User: What chemical problem does a binder face on this DUF4404 family protein from Burkholderiales?

Reply: The site is mostly helical and mixes greasy side chains with polar and charged ones. A binder has to cover the former without burying the latter unpaired. All structures and binding effects here come from computation, not from experiment.

User: These are the sequences, and the starting minibinder is the first reference.

Target: MDQEQLKASLKGLHKQLANTEEVDHELQHLLAVLNSDIEQILDKEDEREADANTFGLAGRARELTARFAAQHPTLEPTLRELARILGNMGI

Binder: SESEEEALETREGVLLILGRILFDFFVKHGLLTKRRARIFARLARRIARRSGNPGLSEAARRAYRRFRAAAQ

Backbone model:
Amino acid sequence: MDQEQLKASLKGLHKQLANTEEVDHELQHLLAVLNSDIEQILDKEDEREADANTFGLAGRARELTARFAAQHPTLEPTLRELARILGNMGI
Amino acid sequence: SESEEEALETREGVLLILGRILFDFFVKHGLLTKRRARIFARLARRIARRSGNPGLSEAARRAYRRFRAAAQ
Repeated sequence: MDQEQLKASLKGLHKQLANTEEVDHELQHLLAVLNSDIEQILDKEDEREADANTFGLAGRARELTARFAAQHPTLEPTLRELARILGNMGI
Repeated sequence: SESEEEALETREGVLLILGRILFDFFVKHGLLTKRRARIFARLARRIARRSGNPGLSEAARRAYRRFRAAAQ
């Protein structure tokens, strides 16, 4: 169940991003923040610290889902589902 | 090649796939910088070296070569 939902969400995200012809500032910001969140995850594993990261990938996806609900309605459900799945995985 | 779908059950597999999706988007729109590519390469290398799943490790090594080329 979770595997098929996750696969569909990631395929949906990939397809929606591949079909995006215009990159507004907020979409660019969202994706750059996710790249930076990945760097933070790698840095925390190197330093073995768990203290300061209150905005994991799941939390970031939820925040940006709320910001984009009106401007990117086709991305909003996919980002919401991705946030749920990432939260269940502890990311 | 399709062992990545089995890897969707792990944190590392999901991160690798998400990284590839973001990488493709950045390349398509001319948004990939060398710094961003290095982050993706770090992720892929970490997974390739630390995964106990041979399929995921192989997929991560393929991604690493692609990401590293963009980071240079």

What happens with L16F, F40L and R46K in the binder?

Reply: Predicted binding is improved, and this design becomes the reference. The contacts don't explain why. Binder position 16 has no steady partner either way, Leu40 lies against target Asn35 as Phe40 did, and Lys46 gives up arginine's salt bridges to target Glu45 and Asp46.

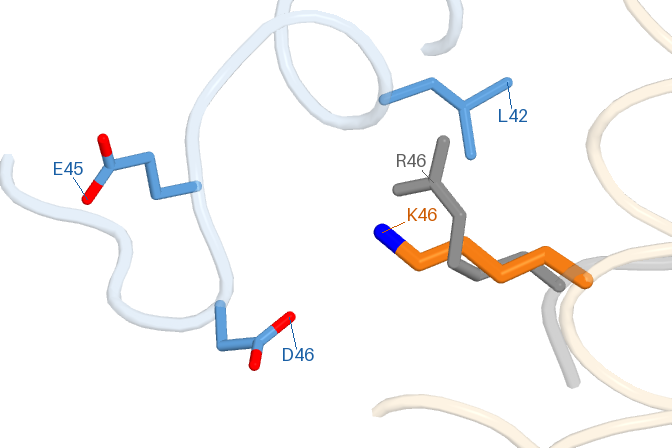
R46K beside target Leu42, Glu45 and Asp46, with the old side chain gray, the new one orange and target residues blue. Dashes in these pictures mark polar contacts in a single prediction; some don't hold up in repeat predictions, and the text doesn't count them.

User: What about R11P with F26L?

Reply: They are predicted to weaken binding greatly, and no reliable complex emerges. Binder Arg11 had touched target Ile91, and Phe26 had covered target Leu31, Ala32 and Asn35. Proline lacks a backbone NH and may disrupt the binder's second helix.

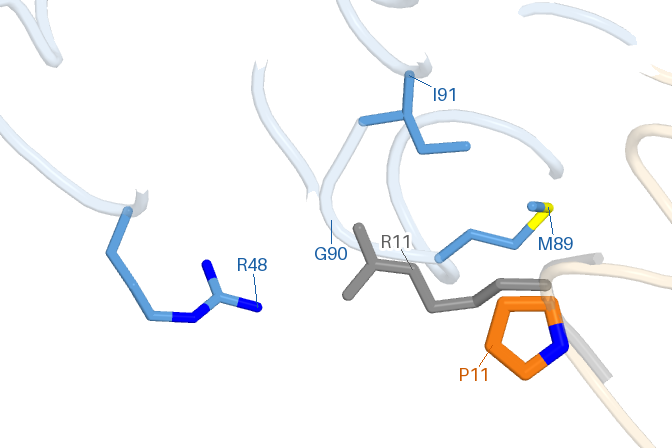
R11P near target Arg48, Met89, Gly90 and Ile91.

User: And L15E with R36Y?

Reply: This is a far poorer predicted binder, with an uncertain placement. In the reference, binder Leu15 meets target Ile41 and binder Arg36 meets target Asn35. A carboxylate in a greasy spot is plausibly costly, though the tyrosine could contribute.

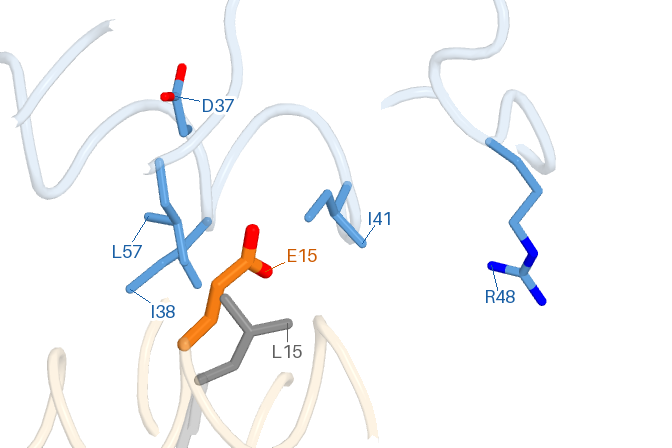
L15E near target Asp37, Ile38 and Ile41.

User: How do I17F and I39R fare?

Reply: They are computed to be favorable and are carried forward. On the binder's third helix, Arg39 trades isoleucine's packing against target Ile38 and Glu39 for a salt bridge to that glutamate, while Arg35 loses its own. Binder position 17 lets go of target Leu10, but binder Leu15, Leu18 and Ile21 gain leucine neighbors on the target, so repacking may also help.

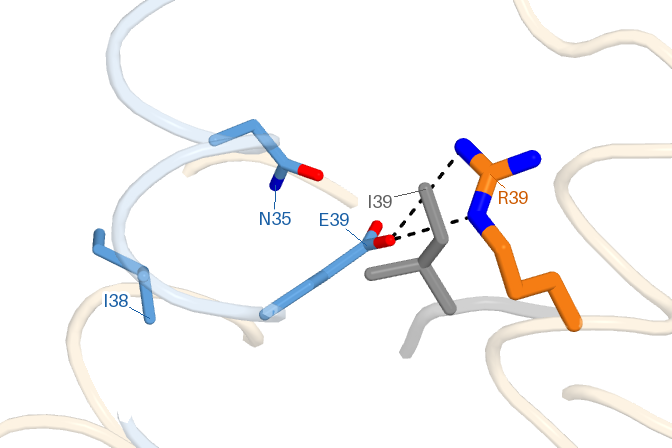
I39R with target Asn35, Ile38 and Glu39.

User: What of F26L with L31S?

Reply: The pair is predicted to strengthen binding, giving a new reference. In the binder's loop, Ser31 hydrogen-bonds to target Gln28, an amide that leucine only leaned on. Binder Leu26 keeps target Ala32 and Asn35 but loses target Leu31. Its acceptance here suggests that proline caused the earlier loss.

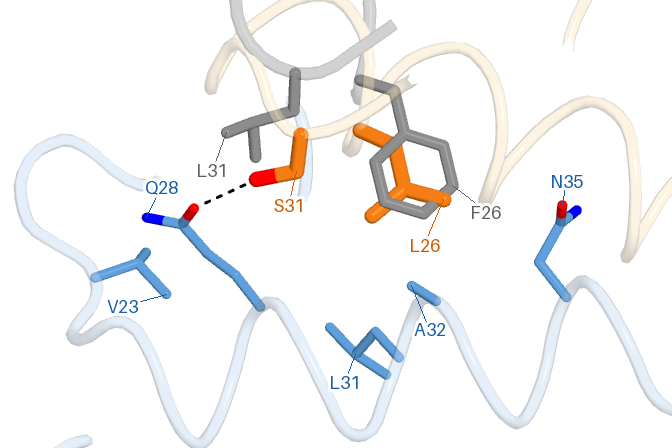
F26L and L31S near target Gln28, Leu31, Ala32 and Asn35.

User: What follows from F17V, S31L and R36E?

Reply: Predicted binding is reduced. Binder Arg36 had hydrogen-bonded to target Asn35 and paired with target Glu39; glutamate does neither and may be repelled. Binder Leu31 forfeits the hydrogen bond to target Gln28, while position 17 still only grazes target Leu10.

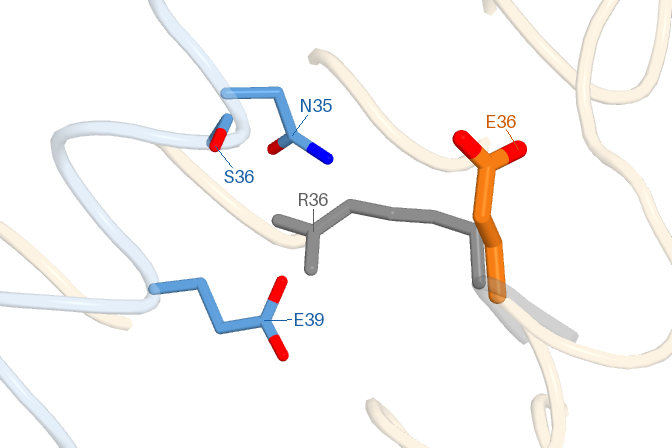
R36E with target Asn35, Ser36 and Glu39.

User: And L15Y with S31N?

Reply: The design is inferior by the score. Binder Asn31 preserves the bond to target Gln28. Binder Tyr15 keeps target Leu42 and Met89, loses Ile91, and adds Ile41, Thr54 and Leu86. Despite that reach, its bulk or hydroxyl may fit this largely nonpolar pocket poorly.

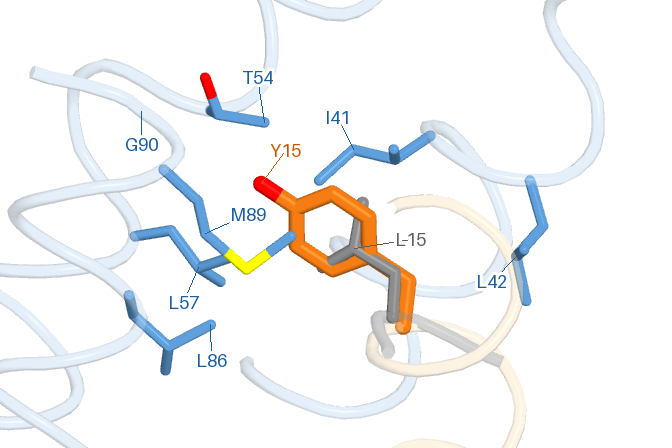
L15Y among target Ile41, Leu42, Thr54, Leu86 and Met89.

User: What do R11K, L40T and L43I do?

Reply: Predicted binding is essentially unchanged, so the reference stays. Binder Lys11 adds a hydrogen bond to the backbone of target Met89, Thr40 adds one to target Glu39, and Ile43 keeps leucine's partners. Two bonds to target Asn35 disappear, perhaps offsetting the gains.

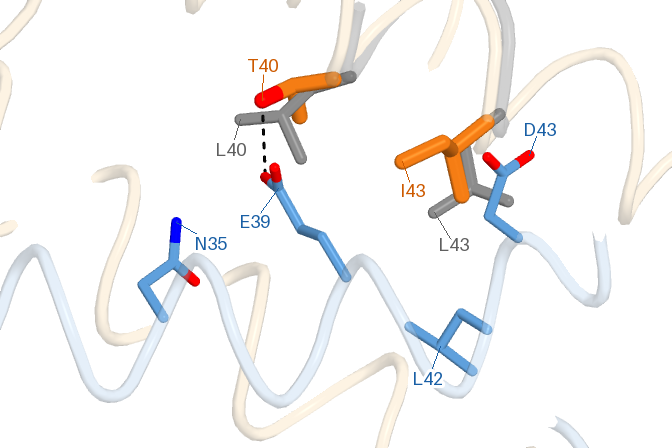
L43I and L40T near target Glu39, Leu42 and Asp43.

User: How about L8Q with F25Y?

Reply: They are computed to be strongly unfavorable. On the binder's first helix, Gln8 loses leucine's contacts with target Lys7 and Leu10, and Glu5 loses its salt bridge. Binder Tyr25 stays against target Leu17 and Leu31 and bonds to the backbone of target Glu21 and Val23, which apparently cannot make up for the lost packing.

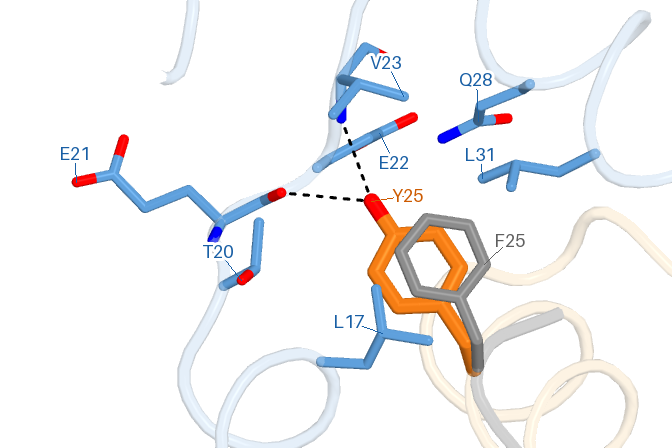
F25Y among target Leu17, Glu21, Val23 and Leu31.

User: And E5K, I21R and R50E?

Reply: The result is a much poorer predicted binder. Binder Ile21 had nestled against target Leu10, Leu13 and His14; arginine loses the leucine packing and brings charge to a greasy patch. Binder Lys5 cannot pair with target Lys7 as glutamate did, and Glu50 drops a bond to the backbone of target Leu42.

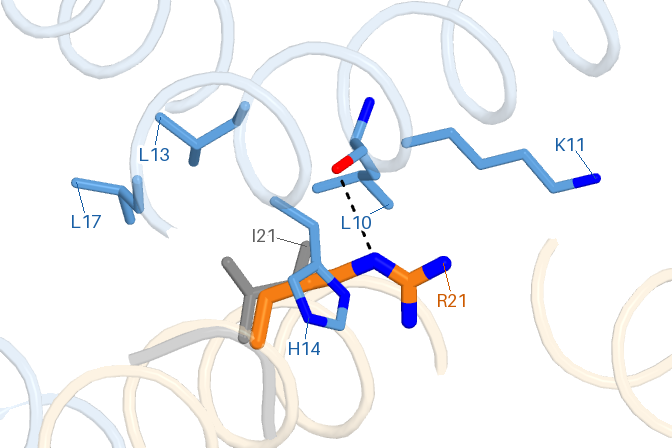
I21R beside target Leu10, Leu13 and His14.

User: What comes of E9D, E12F and L22G?

Reply: Predicted binding falls sharply. Binder Asp9 gains a hydrogen bond to target Gln3, and Phe12 settles against target Leu42 and Glu47. Binder Gly22, however, gives up leucine's packing with target Leu34 and Asn35, probably leaving a gap and loosening its helix.

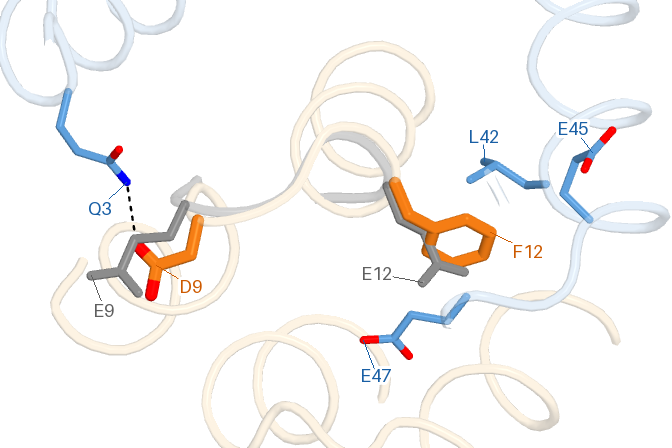
E12F and E9D near target Gln3, Leu42 and Glu47.

User: And L15H with L26K?

Reply: These are predicted to weaken binding substantially. Binder His15 touches target Ile41 and Leu42 but loses Met89 and Ile91, while binder Lys26 leaves target Ala32 and hardly reaches Asn35. Both replace leucine with something polar, likely sacrificing nonpolar burial.

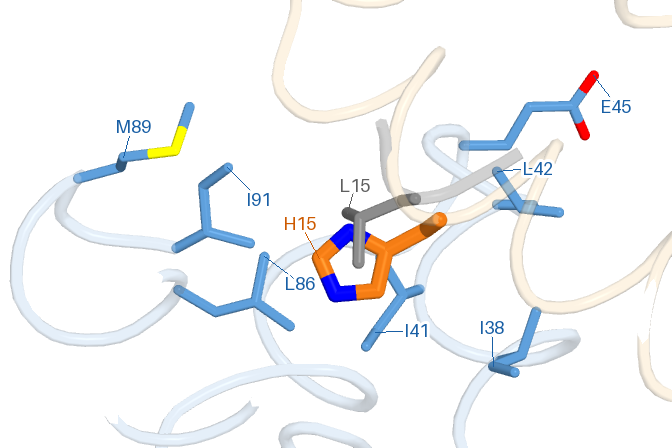
L15H near target Ile41, Leu42, Met89 and Ile91.

User: What about S31L with E58R?

Reply: The combination is computed to be unfavorable. Binder position 58 has no steady target contact in either form. That points tentatively to binder Leu31, which again replaces the hydrogen bond to target Gln28 with mere packing.

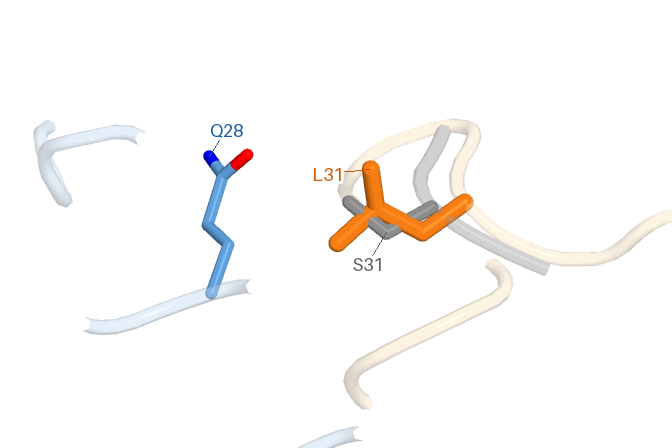
S31L beside target Gln28.

User: How do I21G, L22F and H29N turn out?

Reply: Predicted binding is greatly reduced. Binder Phe22 reaches more widely than leucine, adding target Leu17, Leu31, Ile38 and Leu82. But binder Gly21 abandons target Leu10 and Leu13, and Asn29 loses histidine's bond to the backbone of target Thr20. Those losses may outweigh anything the ring offers.

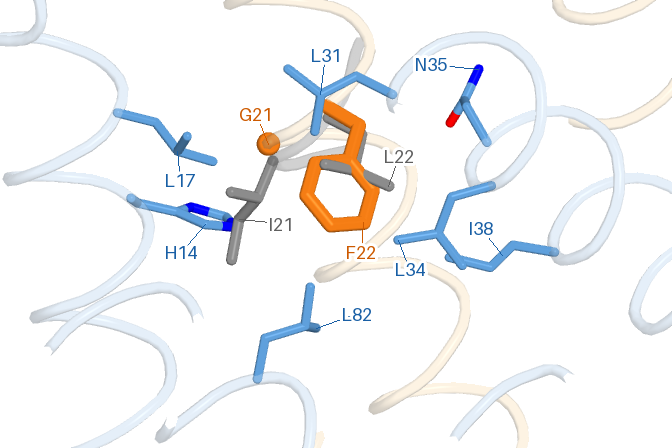
L22F and I21G near target His14, Leu17, Leu31 and Ile38.

User: And S31P with R36Q?

Reply: This is a poorer predicted binder. Binder Pro31 has no hydroxyl to offer target Gln28. Binder Gln36 only brushes target Asn35, losing arginine's hydrogen bonds there and its salt bridge to target Glu39. Either loss could matter.

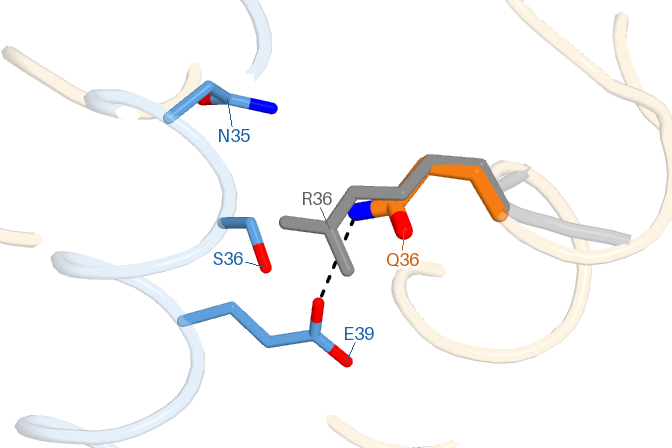
R36Q with target Asn35, Ser36 and Glu39.

User: What about L15V, G19L and F23A?

Reply: The design is superior by the score and becomes the reference. Binder Gly19 offered only a backbone bond to target Asn35, whereas Leu19 rests against target Asn35, Ile38, Glu39 and Leu42. Filling that space with a good helix former is a plausible reason, though no design isolates it. Binder Val15 keeps leucine's three partners, and position 23 remains marginal.

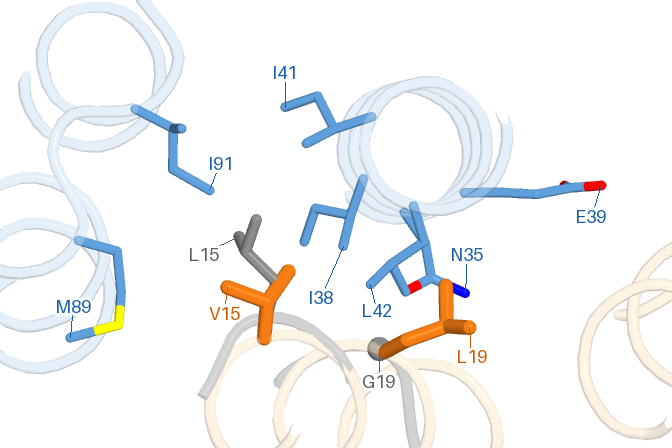
L15V and G19L among target Asn35, Ile38, Leu42, Met89 and Ile91.

User: And R39I with L40D?

Reply: They are computed to be highly unfavorable, with no trustworthy binding arrangement. Binder Arg39 and Leu40 both contacted target Glu39. Isoleucine cannot form the salt bridge, and aspartate would place like charges together.

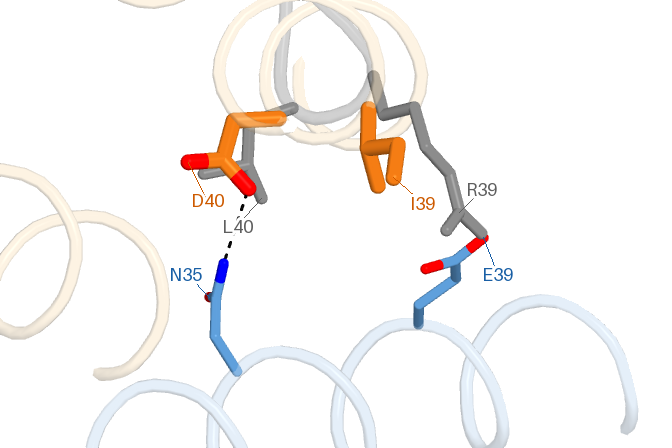
R39I and L40D near target Asn35 and Glu39.

User: What do F16L, L40N and I47L do?

Reply: They are predicted to weaken binding. Binder Leu16 still meets target Leu42, but Leu47 mostly withdraws from it, and Asn40 loosens the contact with target Glu39. Binder Val15 and Leu19 also lose nonpolar partners, suggesting a looser fit.

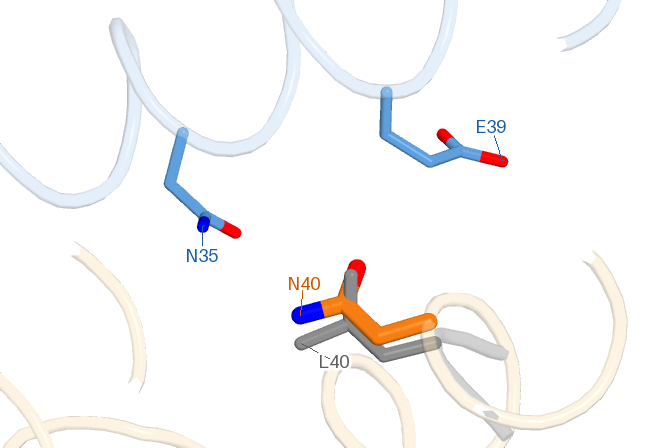
L40N near target Asn35 and Glu39.

User: Which design is best overall?

Reply: The one that adds L15V, G19L and F23A to the retained L16F, I17F, F26L, L31S, I39R, F40L and R46K. It is a far better predicted binder than the start, and its interface is modelled with confidence.

Final sequence: SESEEEALETREGVVFFLLRILADFLVKHGSLTKRRARRLARLARKIARRSGNPGLSEAARRAYRRFRAAAQ

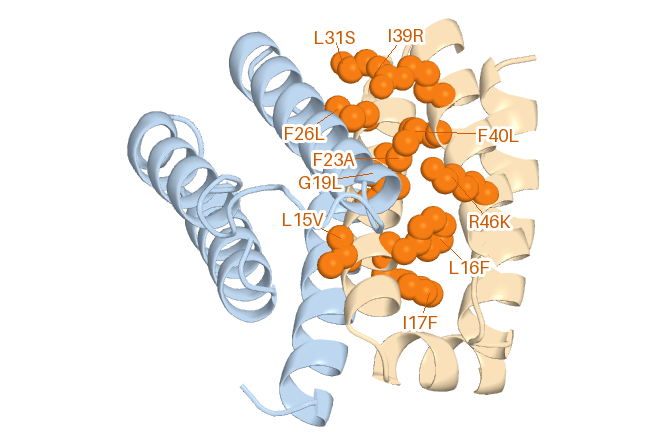
The final complex, with the target pale blue, the binder pale orange and side chains that differ from the start as orange spheres.

User: What does this target want from a binder?

Reply: The predictions favor a nonpolar face on the binder's second helix. That means valine or leucine at 15 against target Leu42, Met89 and Ile91, leucine at 19 against target Ile38 and Leu42, and isoleucine at 21 against target Leu10 and Leu13. Binder Val14, Leu18, Leu22, Phe25 and Leu26 complete the face.

Around it, they favor matched polar partners: binder Glu5 for target Lys7, His29 for the backbone of target Thr20, Ser31 for target Gln28, and Arg39 for target Glu39.

They disfavor designs with proline at binder position 11, glycine at 21 or 22, polar or charged residues at 8, 15, 21 or 26, or acids facing target Glu39. Because the mutations come in groups, each of these preferences remains an inference.